The starting design was a 93-residue minibinder that lay with its fourth strand alongside a strand of its target, a bacterial alkaline phosphatase. All structures and outcomes here came from computational prediction, and real binding may differ.

Target sequence: MDVFNAGLGKDSILINASNISALEQTGAGNRARVDGGGGIDTLVLEGADLTLDLTKISDRRIQDIEVIDITGSGDNTLKLNLDDLLHTSTSTNILKVLGDSGDKVNAAGFSDSTIDKTVNGITYNIYTHSDANTHAGVELWVQQEIVML

Starting design: QITRSAIASNGDSIDMVARPRREGNRRPIRVNAVLTSKKGTRRFYFLDDNYDNAVLELIRTQLKRLVRKVIKSEEARRLFNKVIDSFIDALLQ

A model of the two together, with the target as the first chain:
Amino acid sequence: MDVFNAGLGKDSILINASNISALEQTGAGNRARVDGGGGIDTLVLEGADLTLDLTKISDRRIQDIEVIDITGSGDNTLKLNLDDLLHTSTSTNILKVLGDSGDKVNAAGFSDSTIDKTVNGITYNIYTHSDANTHAGVELWVQQEIVML
Amino acid sequence: QITRSAIASNGDSIDMVARPRREGNRRPIRVNAVLTSKKGTRRFYFLDDNYDNAVLELIRTQLKRLVRKVIKSEEARRLFNKVIDSFIDALLQ
């Protein structure tokens, strides 16, 4: 089953390599989806050396997710662009990425805002996007251990 | 407010501001720091729900890490580390 729906409140949705492959599939009958629902929800990569490339996943298959956690084990990678962020974090226009040493984020068009924020012990480097002028408050918060590609 | 600042001989600077502890450890921490070097200005915000000595010690460590990352002059690093200690010690009481 590759349809994930979180309820209200704070929820974590765990996805592995086969779930990522299902999210990338096109064609008749493919129903793979992740929907965080209300509240603050985290999409968690479960596995090692995974790449979650949102540019390969049809819009609206992943939505209402405010946090993506790529910590997992090994070195994991998240790839996204502005449209991916806006479709994923539709309620806030802010997407937070958690990870550790060795993890990577490839975020085309996002630039270092020269602002860091440490909130309840977690330090984020804040990235903004020049094309986001039509959307107030677009920010990508990347945990400091993650390497920005 | 508690503030500390310094300017090194090469022109690099640090500025820090926070509100002092009141009403025990239940007041949120908000520490703002600005580091200025030849490469420009970077701003750092530390927010925590609890005004707690353990959190202040973590902020001390993080500020010193940021100084080493951003400030290249060893003289400036030594000066700013001392100023950070003075700043955090004042918040600790």

The strands paired as in a β-sheet, with backbone hydrogen bonds running from binder R43, Y45 and L47 to target T114, D116, T118 and N120. At one end, binder R42 formed salt bridges with target D112 and D116; at the other, binder D49 hydrogen-bonded to target N120. Each step below mutated the parent, meaning the best binder up to that point.

## Step 1: position 45

Changing Y to Q at position 45 lowered predicted affinity. The tyrosine had rested against target I115 and K117, whereas the variant could not be placed reliably on the target. Glutamine probably gave up the ring's packing without offering anything in return, and the starting design remained the parent.

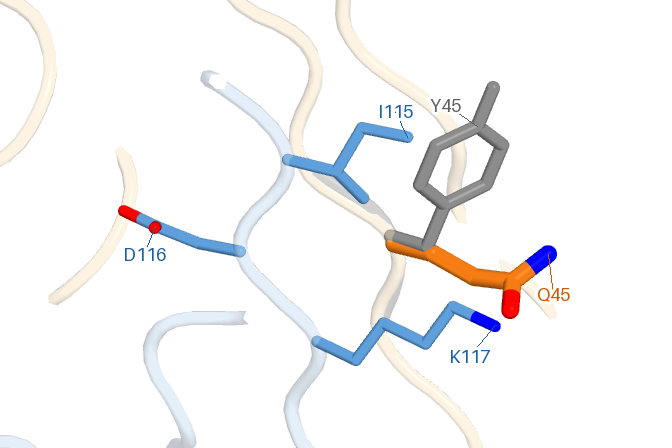
Y to Q at position 45, with the old side chain in gray, the new one in orange, and target I115, D116 and K117 in blue. Here and below, any dashes link polar atoms that lie close in one sampled model; the description keeps to bonds found in a majority of the models.

## Step 2: position 47

L to K at position 47 was disfavored by the calculation and dropped. Leucine had touched target V119, and with lysine no dependable binding arrangement emerged. A charged side chain may be a poor neighbor for that nonpolar valine.

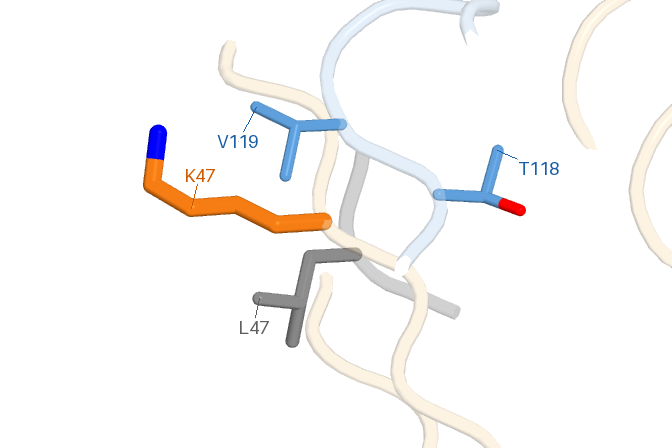
L to K at position 47, beside target T118 and V119.

## Step 3: position 62

With Q to H at position 62, in the binder's first helix, computed binding went down, so the parent stood. Glutamine had only grazed target T123 and Q144, and the variant's placement was uncertain. Such faint contacts did not explain the loss.

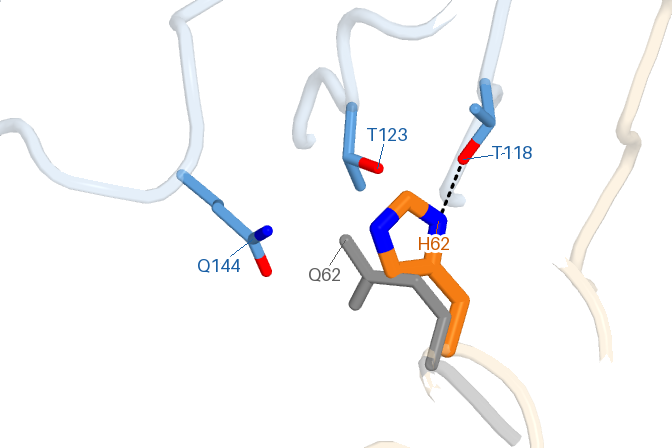
Q to H at position 62, with target T118, T123 and Q144.

## Step 4: position 46

The mutation F to H at position 46 was expected to hurt and was not kept. The phenyl ring had lain against target T118, but histidine left the complex poorly defined. A smaller, more polar ring is plausibly a worse partner for threonine's methyl group.

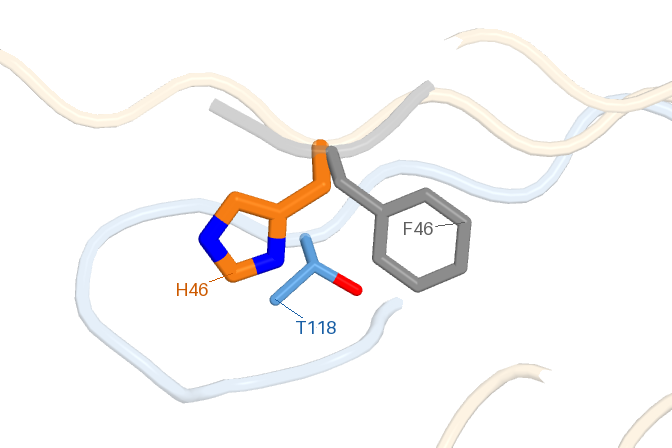
F to H at position 46, next to target T118.

## Step 5: position 45

Y to E at position 45 improved the modelled interface, and this variant became the parent. Glutamate kept the backbone bonds to target D116 and T118 but lost tyrosine's packing against I115 and K117. Elsewhere, binder F44 reached target T118 and binder K69 formed a salt bridge with target D116, while binder L47 left target V119 and binder D49 lost its bonds to target N120.

Since the similarly shaped glutamine had been disfavored, the negative charge may have mattered, perhaps through attraction to target K117, although no salt bridge appeared between them.

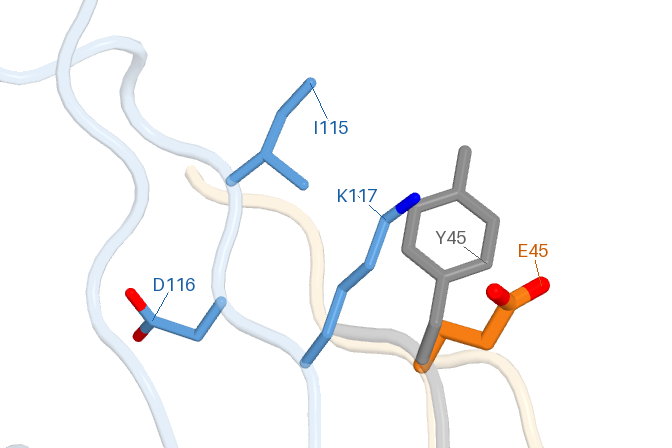
Y to E at position 45, with target I115, D116 and K117.

## Step 6: position 62

Predicted affinity was far lower after Q to S at position 62, and glutamine stayed. In this parent it hydrogen-bonded to target T123 and Q144 and also leaned on T123. The serine variant had no clear placement, possibly because so short a side chain could not span the gap from helix to target.

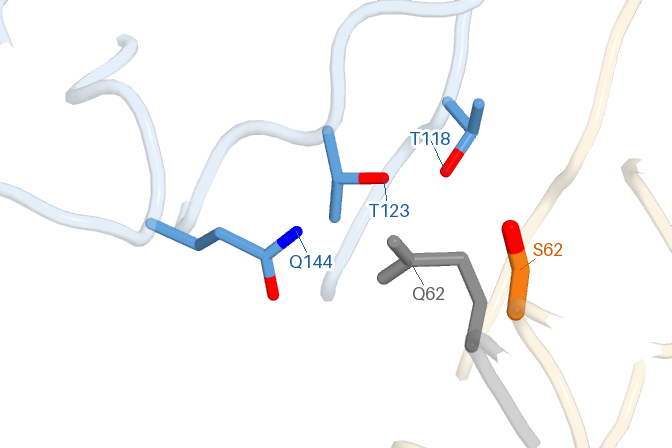
Q to S at position 62, shown with target T118, T123 and Q144.

## Step 7: positions 44 and 47

F to Q at position 44 and L to I at position 47, made together, were favored by the calculation, and both were carried forward. Phenylalanine had lain against target D116 and T118; glutamine stayed against D116 and hydrogen-bonded to T118. Isoleucine kept the backbone bond to target T118 and added one to N120. Binder D49 regained its bonds to N120, although the hydrogen bond from binder Q62 to target T123 and the salt bridge from binder K69 to target D116 disappeared.

An amide suits a polar surface, and β-branched isoleucine suits a strand, so either mutation or both could have contributed.

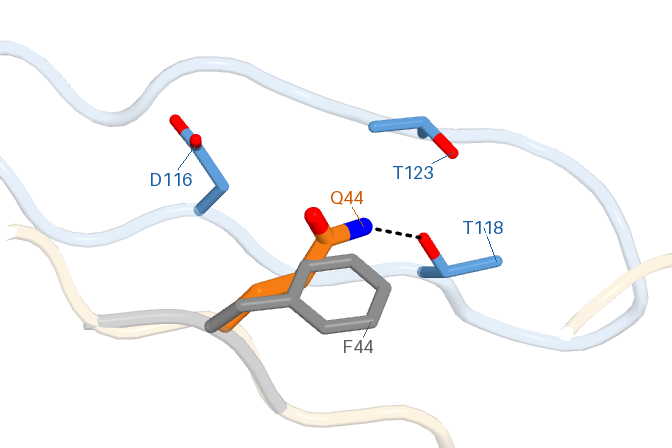
F to Q at position 44, with target D116, T118 and T123.

## Step 8: positions 43 and 44

Combining R to K at position 43 with Q to L at position 44 made the modelled interface deteriorate, and neither was kept. Lysine preserved arginine's backbone bonds to target T114 and D116. Leucine touched target D116 and K117 but could not make glutamine's hydrogen bond to T118, and binder Q62 lost contact with target T123. The missing hydrogen bond is a plausible cause, though the mutations were not tested separately.

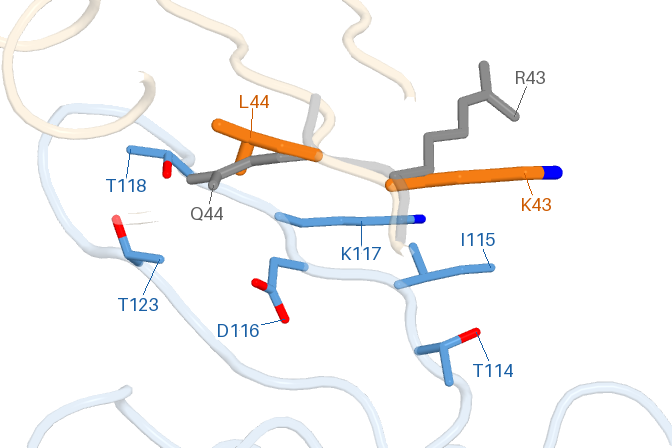
R to K at position 43 and Q to L at position 44, with target T114, I115, D116, K117, T118 and T123.

## Step 9: position 46

Computed binding fell sharply with F to D at position 46, leaving the parent unchanged. The ring that had covered target T118 was gone, and no trustworthy complex was obtained. Besides removing nonpolar surface, aspartate may have introduced a charge that was costly to shield from water.

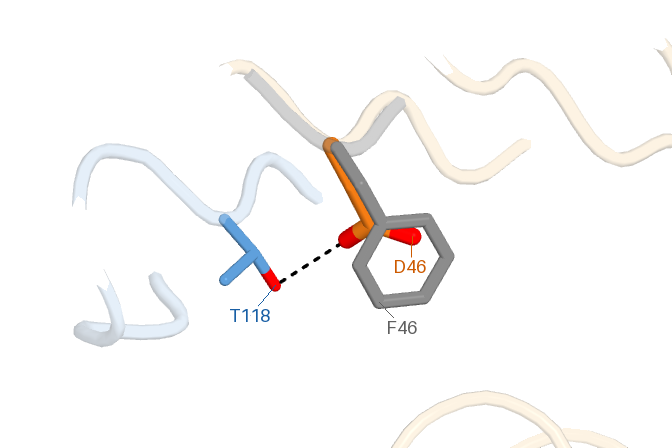
F to D at position 46, beside target T118.

## Step 10: positions 48 and 62

The pair D to S at position 48 and Q to H at position 62 was strongly disfavored by the calculation and set aside. In the parent, binder D48 touched target N120, while binder Q62 lay against target T123 and hydrogen-bonded to Q144. The variant's position on the target was unresolved. Histidine had already been disfavored in step 3, but this step alone could not apportion the loss.

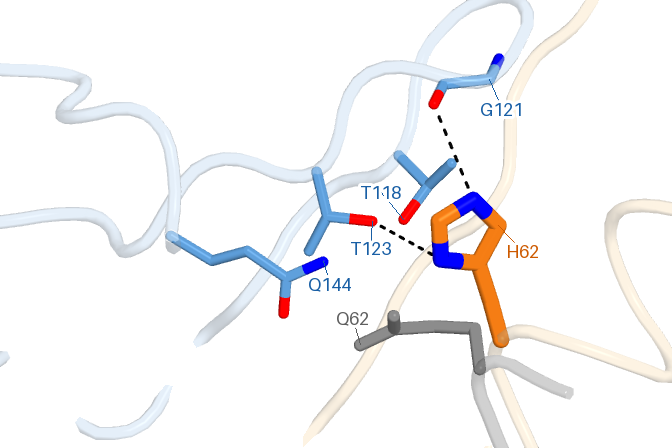
Q to H at position 62, with target T118, G121, T123 and Q144.

## Step 11: position 43

R to N at position 43 left predicted affinity about the same, and the parent kept arginine. Asparagine made the same backbone bonds to target T114 and D116 and added a contact with I115. This position seemed to work mainly through its backbone, which would also fit leucine being the costlier mutation in step 8.

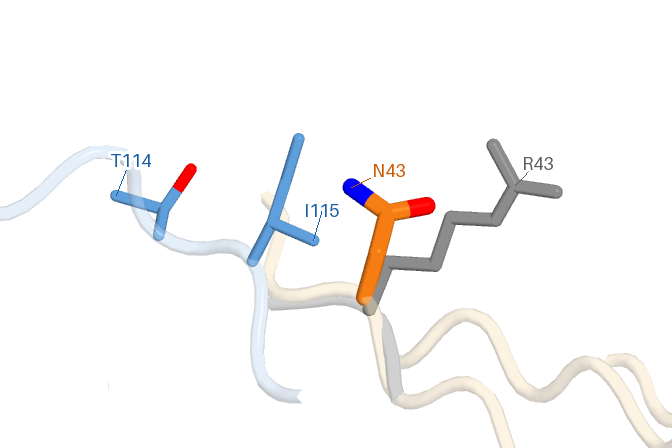
R to N at position 43, next to target T114 and I115.

## Step 12: position 45

E to N at position 45 was expected to hurt considerably, so glutamate remained. It had paired through its backbone with target D116 and T118, whereas the asparagine variant could not be positioned with any certainty. Like glutamine, asparagine lacks both glutamate's charge and tyrosine's broad ring, and its weaker tendency to form strands may have added to the cost.

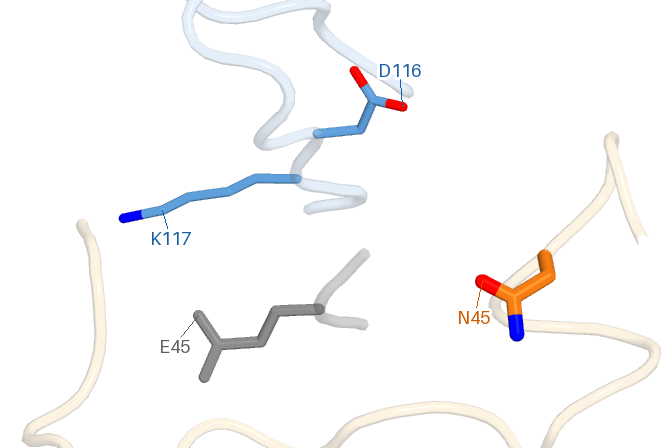
E to N at position 45, with the variant laid onto the parent's pose beside target D116 and K117.

## Step 13: position 48

On its own, D to S at position 48 sent computed binding down and was discarded. Serine scarcely reached target N120, where aspartate had rested, and neighboring binder D49 lost a hydrogen bond to that residue. Serine may have been too small to support this end of the strand. The drop was milder than in step 10, suggesting that histidine had contributed there.

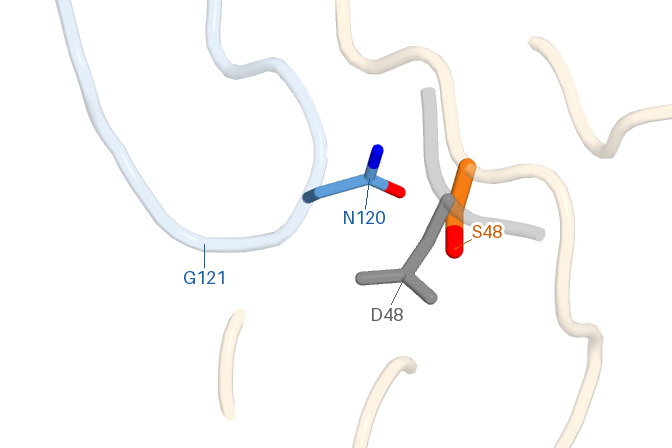
D to S at position 48, with target N120 and G121.

## Step 14: position 48

The modelled interface deteriorated with D to F at position 48, and the parent was retained. Where aspartate had touched only target N120, the ring spread over T118, N120 and G121. However, binder D49 lost its hydrogen bonds to N120, a cost that apparently outweighed the broader packing.

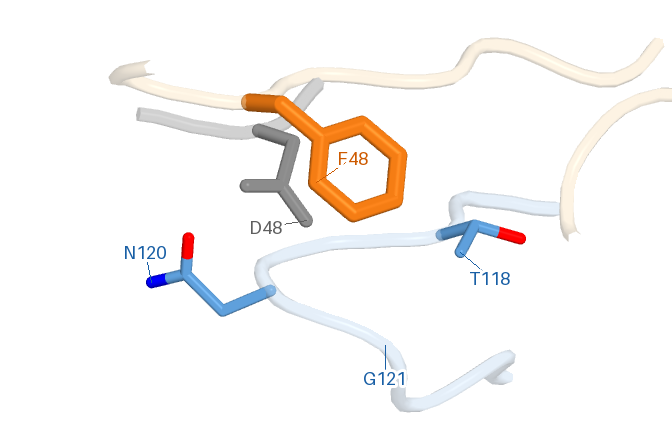
D to F at position 48, beside target T118, N120 and G121.

## Step 15: position 46

F to A at position 46 gave much lower predicted affinity, and phenylalanine stayed. Without the ring against target T118, the binder again had no well-defined placement. Alanine adds neither charge nor polarity, so the loss of a large nonpolar side chain was the simplest explanation common to the histidine, aspartate and alanine variants.

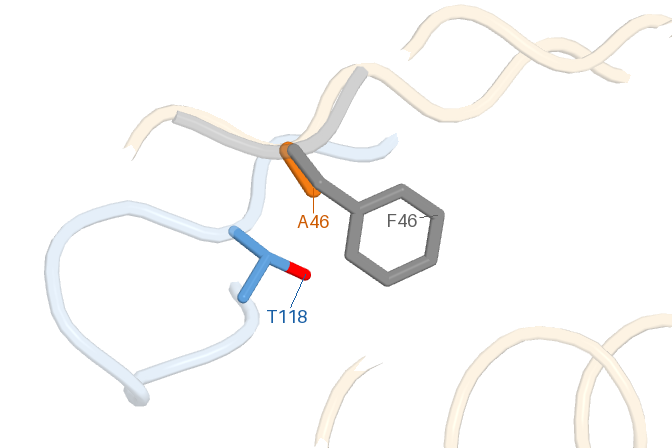
F to A at position 46, with target T118.

## Step 16: position 48

With D to Y at position 48, computed binding rose greatly, and the mutation was kept. Tyrosine extended aspartate's contact with target N120 to T118 and G121, as phenylalanine had. It also hydrogen-bonded to the backbone of G121, and binder D49 kept its bonds to N120. The two aromatic residues differ only by a hydroxyl, which probably anchored the ring to the target loop in a position compatible with its neighbor's bonds.

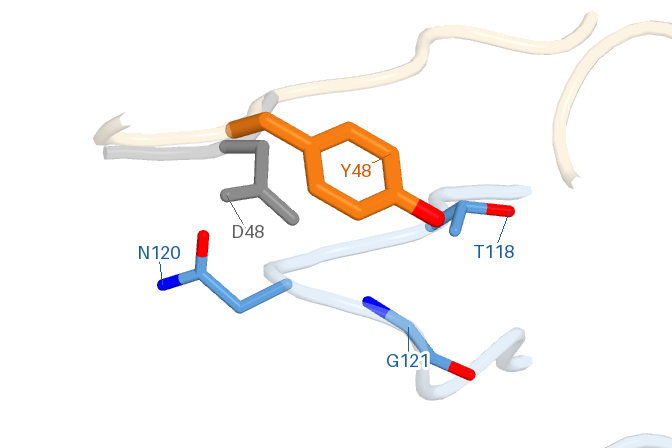
D to Y at position 48, beside target T118, N120 and G121.

## The resulting design

The variant from step 16 was the best of the series, with predicted affinity far above that of the start. It carried F to Q at position 44, Y to E at position 45, L to I at position 47 and D to Y at position 48.

Final design: QITRSAIASNGDSIDMVARPRREGNRRPIRVNAVLTSKKGTRRQEFIYDNYDNAVLELIRTQLKRLVRKVIKSEEARRLFNKVIDSFIDALLQ

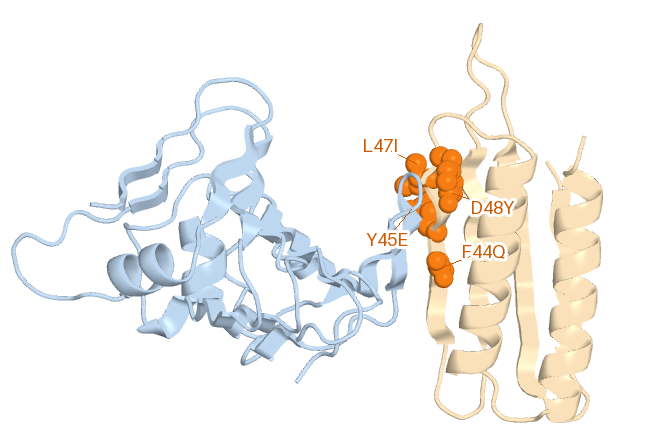
The whole final complex, with the target in pale blue, the binder in pale orange and the side chains that differ from the start as orange spheres.

## What this target wants from a binder

The predictions favored a strand paired with target T114 through N120, using the backbone of binder positions 43, 45 and 47. Position 43 accepted arginine or asparagine about equally. Position 45 did best with glutamate, possibly because of target K117, and the best design had nonpolar isoleucine at 47.

Between these, the favored side chains gathered around target T118: a hydrogen-bonding glutamine at 44, introduced only together with that isoleucine, a large nonpolar phenylalanine at 46, and a tyrosine at 48 that also bonded to the backbone of target G121. Binder R42, never varied, supplied positive charge to target D112 and D116, while D49, also untested, held target N120. From the helix, binder Q62 offered a long polar side chain to target T123 and Q144, and binder R65 rested against Q144.

The calculations argued against smaller or polar residues at 46, neutral amides at 45, lysine at 47, serine or histidine at 62, and lysine at 43 combined with leucine at 44. They also disfavored serine and phenylalanine at 48, where added packing was rewarded only when it came with a bond to the target loop and left the neighboring hydrogen bonds intact.